The binder covered a patch of loops and helices on a protein-tyrosine-phosphatase from Endozoicomonadaceae. The loops offered a tryptophan, two tyrosines and exposed backbone, while a neighboring helix presented glutamates and other polar side chains. All structures and binding outcomes here were computed, not measured in a laboratory.

The target sequence: MIIRVLFVCLGNICRSPTAHGVFVKQIVDAGLSENIHVDSAGTSGWHKGSLPDSRSMEVALAKGYDLSFIRSRQVLLDDYRKQDLILAMDKENLETLRSQCPEEFQQKLGLFLSFVDSVSAREVPDPYYDGDENFEQVLSLIEDGGFALLKHLQKSHASGLCSFPMGA

The starting design, a 75-residue minibinder that met the target with two helices: MELTEEELIELANRALYLIMKLLNRAIREIAEAAGSKEAFFEAQEEVDEIMEEAQEEIYKLIKKFAKKKKKKKKQ

Each variant was built on the best design so far, called the baseline, and compared with it. Mutations always refer to the binder.

When F40H and D48N were introduced in helix 2, the predicted verdict for binding was improvement. H40 kept the phenylalanine's contact with target Q100 and traded packing against T96 for a hydrogen bond to S99. N48 still bonded to the backbone of target G45, gave up bonds to S44 and W46, and reached Q74. Either mutation could have supplied the gain, and both were carried forward.

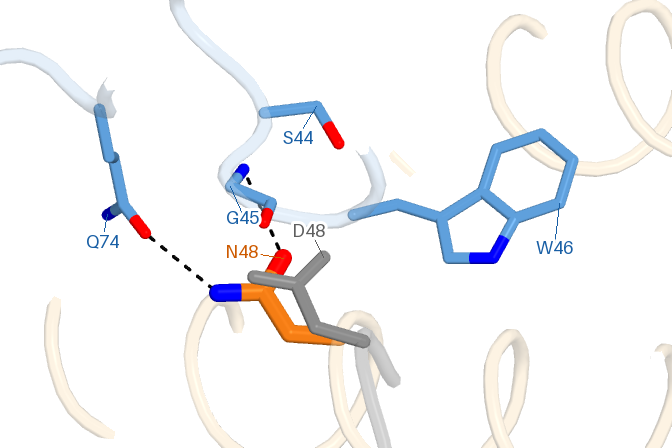
D48N beside target S44, G45, W46 and Q74, with the old side chain gray, the new one orange and target residues blue. Throughout, dashed lines are the polar contacts of just the one model drawn; a bond that most other predictions lack is treated as absent in the text.

Next came R28N and N48Q, and their modelled consequence was far worse binding. In helix 1, R28 had formed a salt bridge with target E92 and lain along E95, T96 and S99, whereas the short asparagine reached only T96. Q48 held on to target G45 but lost the bond to Q74. Lost reach and charge at position 28 plausibly hurt, though the effects of the two mutations could not be separated.

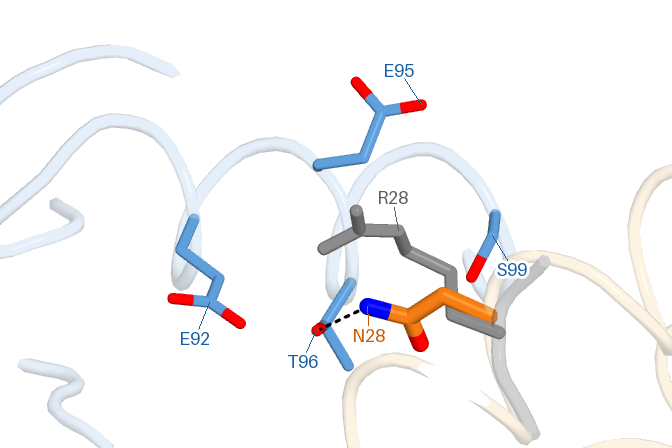
R28N with target E92, E95, T96 and S99.

H40Q and M51F, both in helix 2, were expected to lower affinity for the target sharply. Yet glutamine reproduced the histidine's contacts with target S99 and Q100, and phenylalanine rested against target W46 as methionine had. The contacts did not explain so large a drop.

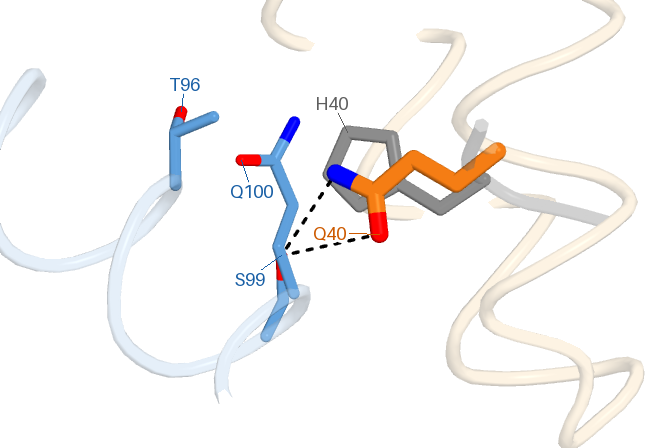
H40Q near target T96, S99 and Q100.

With Y17S in helix 1, the computed interface was likely far worse than the baseline's. The tyrosine had nestled among target L10, H47, D126, Y128 and Y129 and hydrogen-bonded to D126. Serine touched only Y128, suggesting that a hydroxyl was little use without the ring to position it and fill the space.

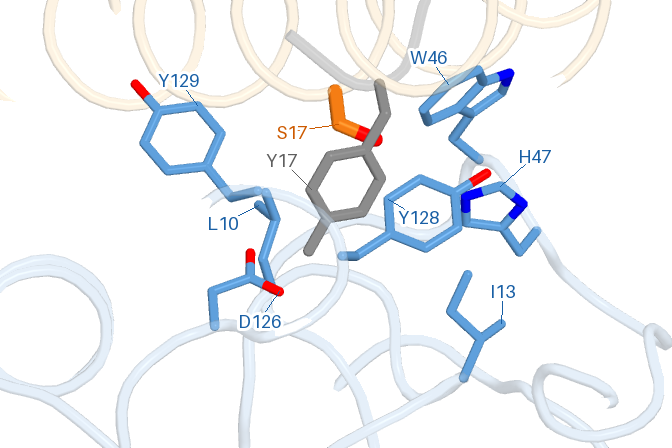
Y17S among target L10, H47, D126, Y128 and Y129.

The F41Y variant seemed, in the prediction, to bind about as strongly as the baseline. This helix 2 phenylalanine had leaned on target L77 and Q100, while tyrosine only grazed Q100 and the stretch from Q74 to L77. The added hydroxyl found no steady partner, and F41 stayed.

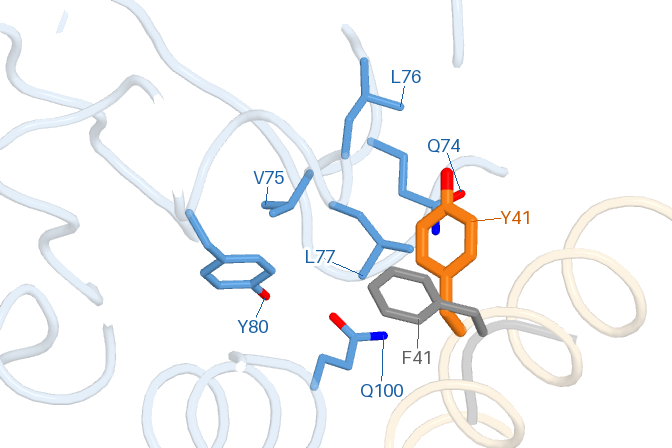
F41Y alongside target Q74, V75, L76, L77 and Q100.

For the M20D variant, the modelled interface bound better. In helix 1, methionine had touched target L10, S44, W46 and H47. Aspartate kept the W46 contact and accepted a hydrogen bond from S44, while nearby binder N24 regained a bond to the backbone of target T43. A short polar side chain apparently suited this loop better than a long greasy one. M20D joined the baseline.

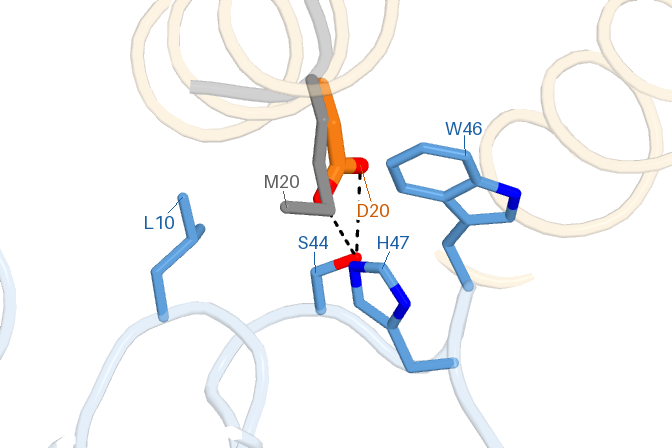
M20D with target L10, S44, W46 and H47.

Once R28Q and K37E were introduced, the computed verdict was impaired binding. Glutamine lost the arginine's salt bridge to target E92 and merely touched T96. In helix 2, K37 had donated hydrogen bonds to the backbone of target S99 and C101, which glutamate's carboxylate could not do, and only contact with Q100 remained. Either loss could have mattered.

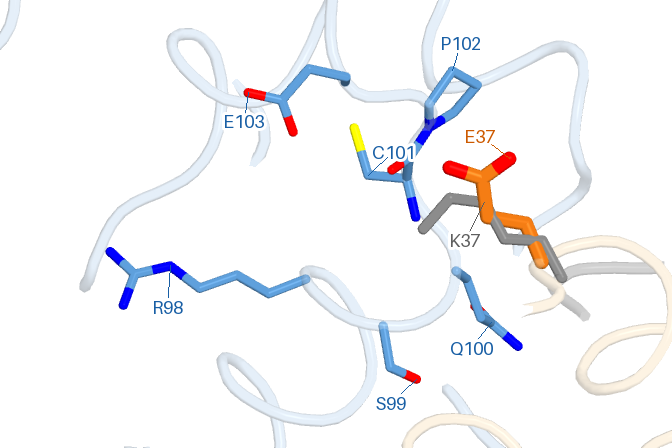
K37E beside target S99, Q100, C101 and P102.

For Y17F with E45D, the predicted consequence was worse binding. Phenylalanine preserved the ring's packing but could not hydrogen-bond to target D126. In helix 2, E45 had only brushed target Q74, and aspartate made no lasting contact. The missing hydroxyl was therefore the likelier cause, although its removal was not tested alone.

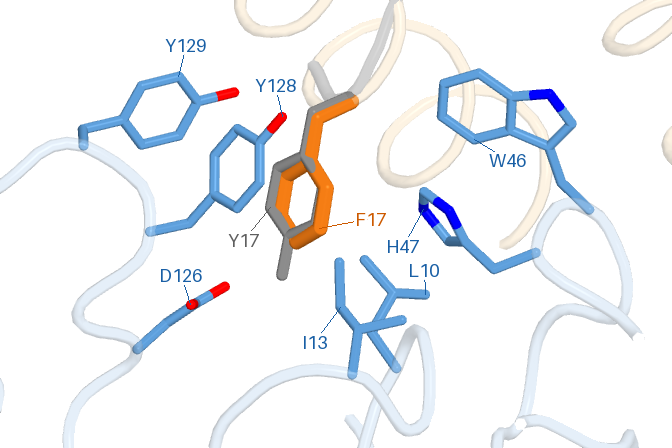
Y17F among target L10, D126, Y128 and Y129.

K21F and Q44S were expected to leave affinity essentially intact. On helix 1, F21 kept the lysine's contact with target L10 and added one with E92. On helix 2, the new serine bonded to target Q74, whereas glutamine had rested against target S44. These exchanges brought no clear net benefit, and neither was kept.

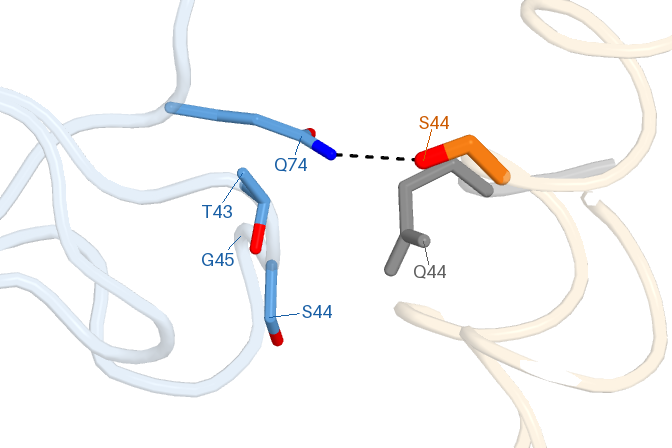
Q44S near target T43, S44, G45 and Q74.

The modelled interface for Y17V with L18F was likely far worse than that of the baseline. Valine touched target W46 and Y128 but gave up the tyrosine's contacts with L10, D126 and Y129, including the hydrogen bond to D126. Next door on helix 1, F18 bonded to target Y129 through its own backbone, just as leucine had. The loss of the tyrosine was the more probable cause, in keeping with Y17S.

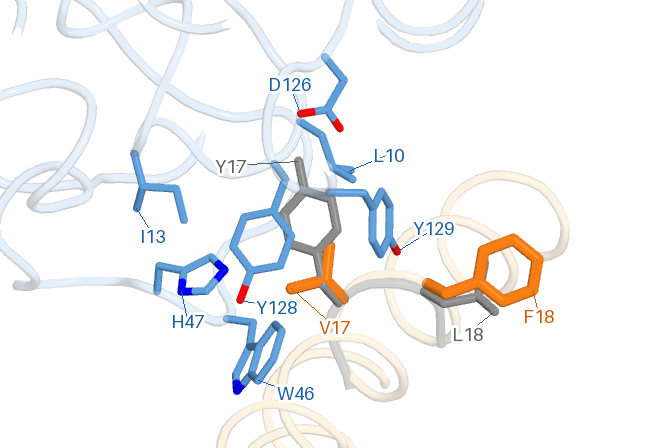
Y17V and L18F among target L10, W46, D126, Y128 and Y129.

The R25W variant appeared to bind less strongly than the baseline in the prediction. This helix 1 arginine had formed a salt bridge with target E92, which tryptophan scarcely reached. A bulky neutral ring was presumably a poor partner for the acidic side chain.

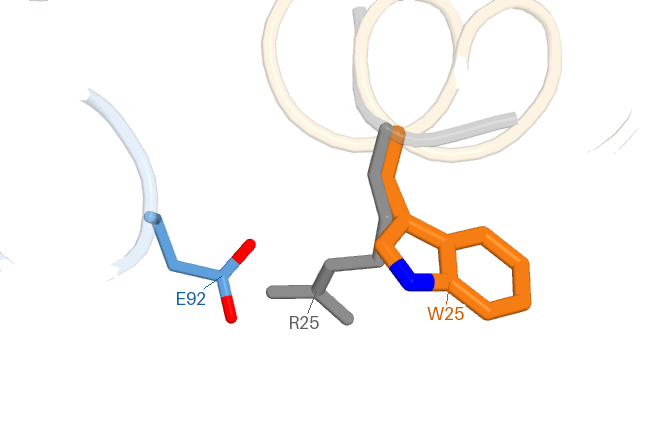
R25W opposite target E92.

For the N48S variant, the modelled interface bound worse. In the baseline, asparagine bonded to the backbone of target G45 and W46 and also to Q74. Serine retained only G45, probably because it was too short to bridge the two loops.

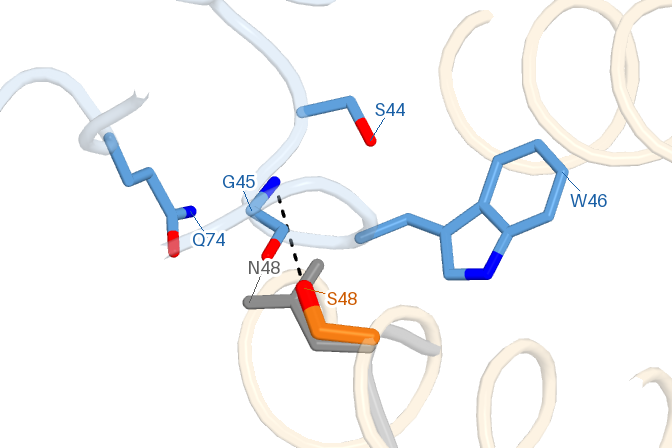
N48S with target S44, G45, W46 and Q74.

When R14I and Q44I were introduced, the computed verdict for binding was no real change. In helix 1, I14 still lay against target Y129, although the backbone hydrogen bonds from binder positions 14 and 18 to that tyrosine disappeared. Binder position 44 shifted its contact from target S44 to Q74. The hydrophobic pair was tolerated but not adopted.

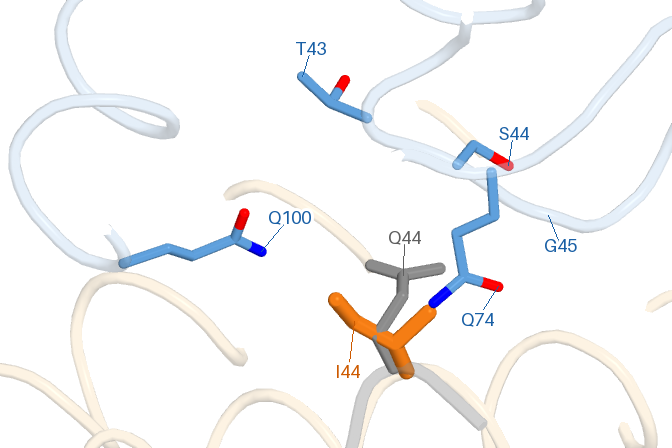
Q44I beside target T43, S44, G45 and Q74.

R25K and E32M went into helix 1 together, and predicted binding held about steady. Methionine sat against target S99 as glutamate had, while lysine lost the salt bridge and only skimmed target E92. That bridge thus seemed dispensable here, so its loss alone might not explain R25W. Keeping a positive charge nearby may have sufficed, or M32 may have compensated. The baseline stood.

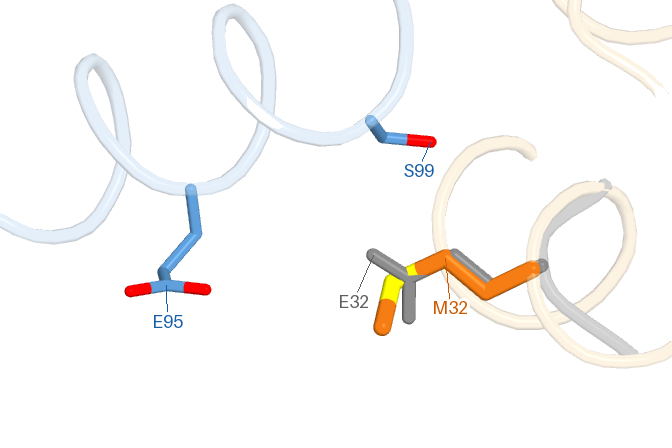
E32M near target E95 and S99.

R14V and Q44L were expected to leave affinity about where it was. Valine stayed in contact with target Y129, though the two backbone hydrogen bonds to it were again lost, and leucine settled against target Q74 instead of S44. As with the isoleucine pair, these positions seemed to accept hydrophobic side chains without profiting from them. Neither mutation was carried forward.

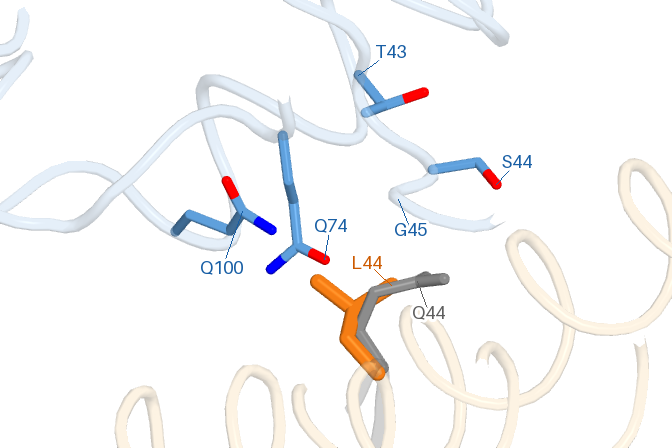
Q44L beside target T43, S44, G45 and Q74.

With R28H, the computed interface was likely worse than the baseline's. Histidine touched target E95 and hydrogen-bonded to S99, but it lost the arginine's salt bridge to E92, its bond to that residue's backbone and its bond to T96. Binder N24 also let go of target T43, although similar losses had occurred in variants that held steady. As the only mutation made alone at position 28, it gave the clearest sign that arginine's length and charge suited this target helix.

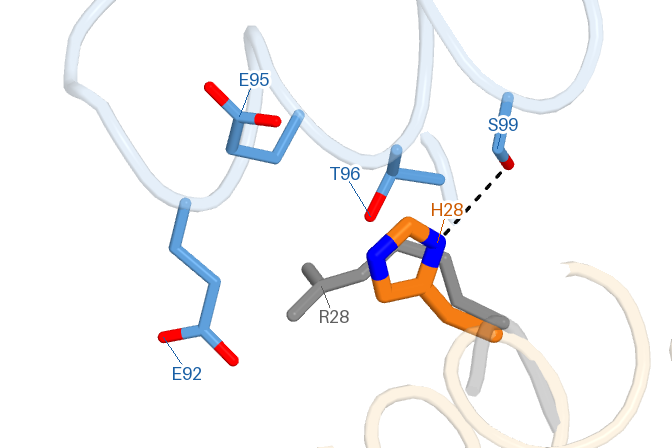
R28H with target E92, E95, T96 and S99.

The best design overall carried M20D, F40H and D48N. It was predicted to bind far better than the starting design, and its interface was modelled with confidence.

The final sequence: MELTEEELIELANRALYLIDKLLNRAIREIAEAAGSKEAHFEAQEEVNEIMEEAQEEIYKLIKKFAKKKKKKKKQ

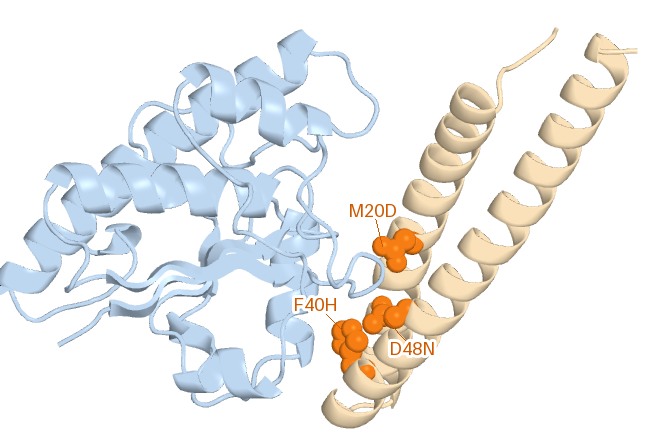
The whole final complex, with the target pale blue, the binder pale orange and the side chains of M20D, F40H and D48N as orange spheres.

On binder helix 1, the predictions most clearly favored a tyrosine at position 17, with its ring among target L10, Y128 and Y129 and its hydroxyl on D126, and an arginine at position 28, long and charged enough to pair with target E92 while lying along the helix beyond it. They preferred a short aspartate to methionine at position 20, within hydrogen-bonding reach of target S44, and a positive side chain to tryptophan at position 25.

On helix 2, they favored an asparagine at position 48 to link target G45 and Q74. They also leaned toward histidine at 40 and lysine at 37, both bonding around target S99, and methionine at 51 against target W46, though those three were only ever changed in pairs. Binder positions 14, 21, 32, 41 and 44 tolerated the substitutions tried. The changes to avoid, by these predictions, were stripping the ring or hydroxyl from Y17, shortening R28 or N48, placing a bulky ring opposite target E92 at position 25, combining H40Q with M51F and, less certainly, reversing the charge of K37.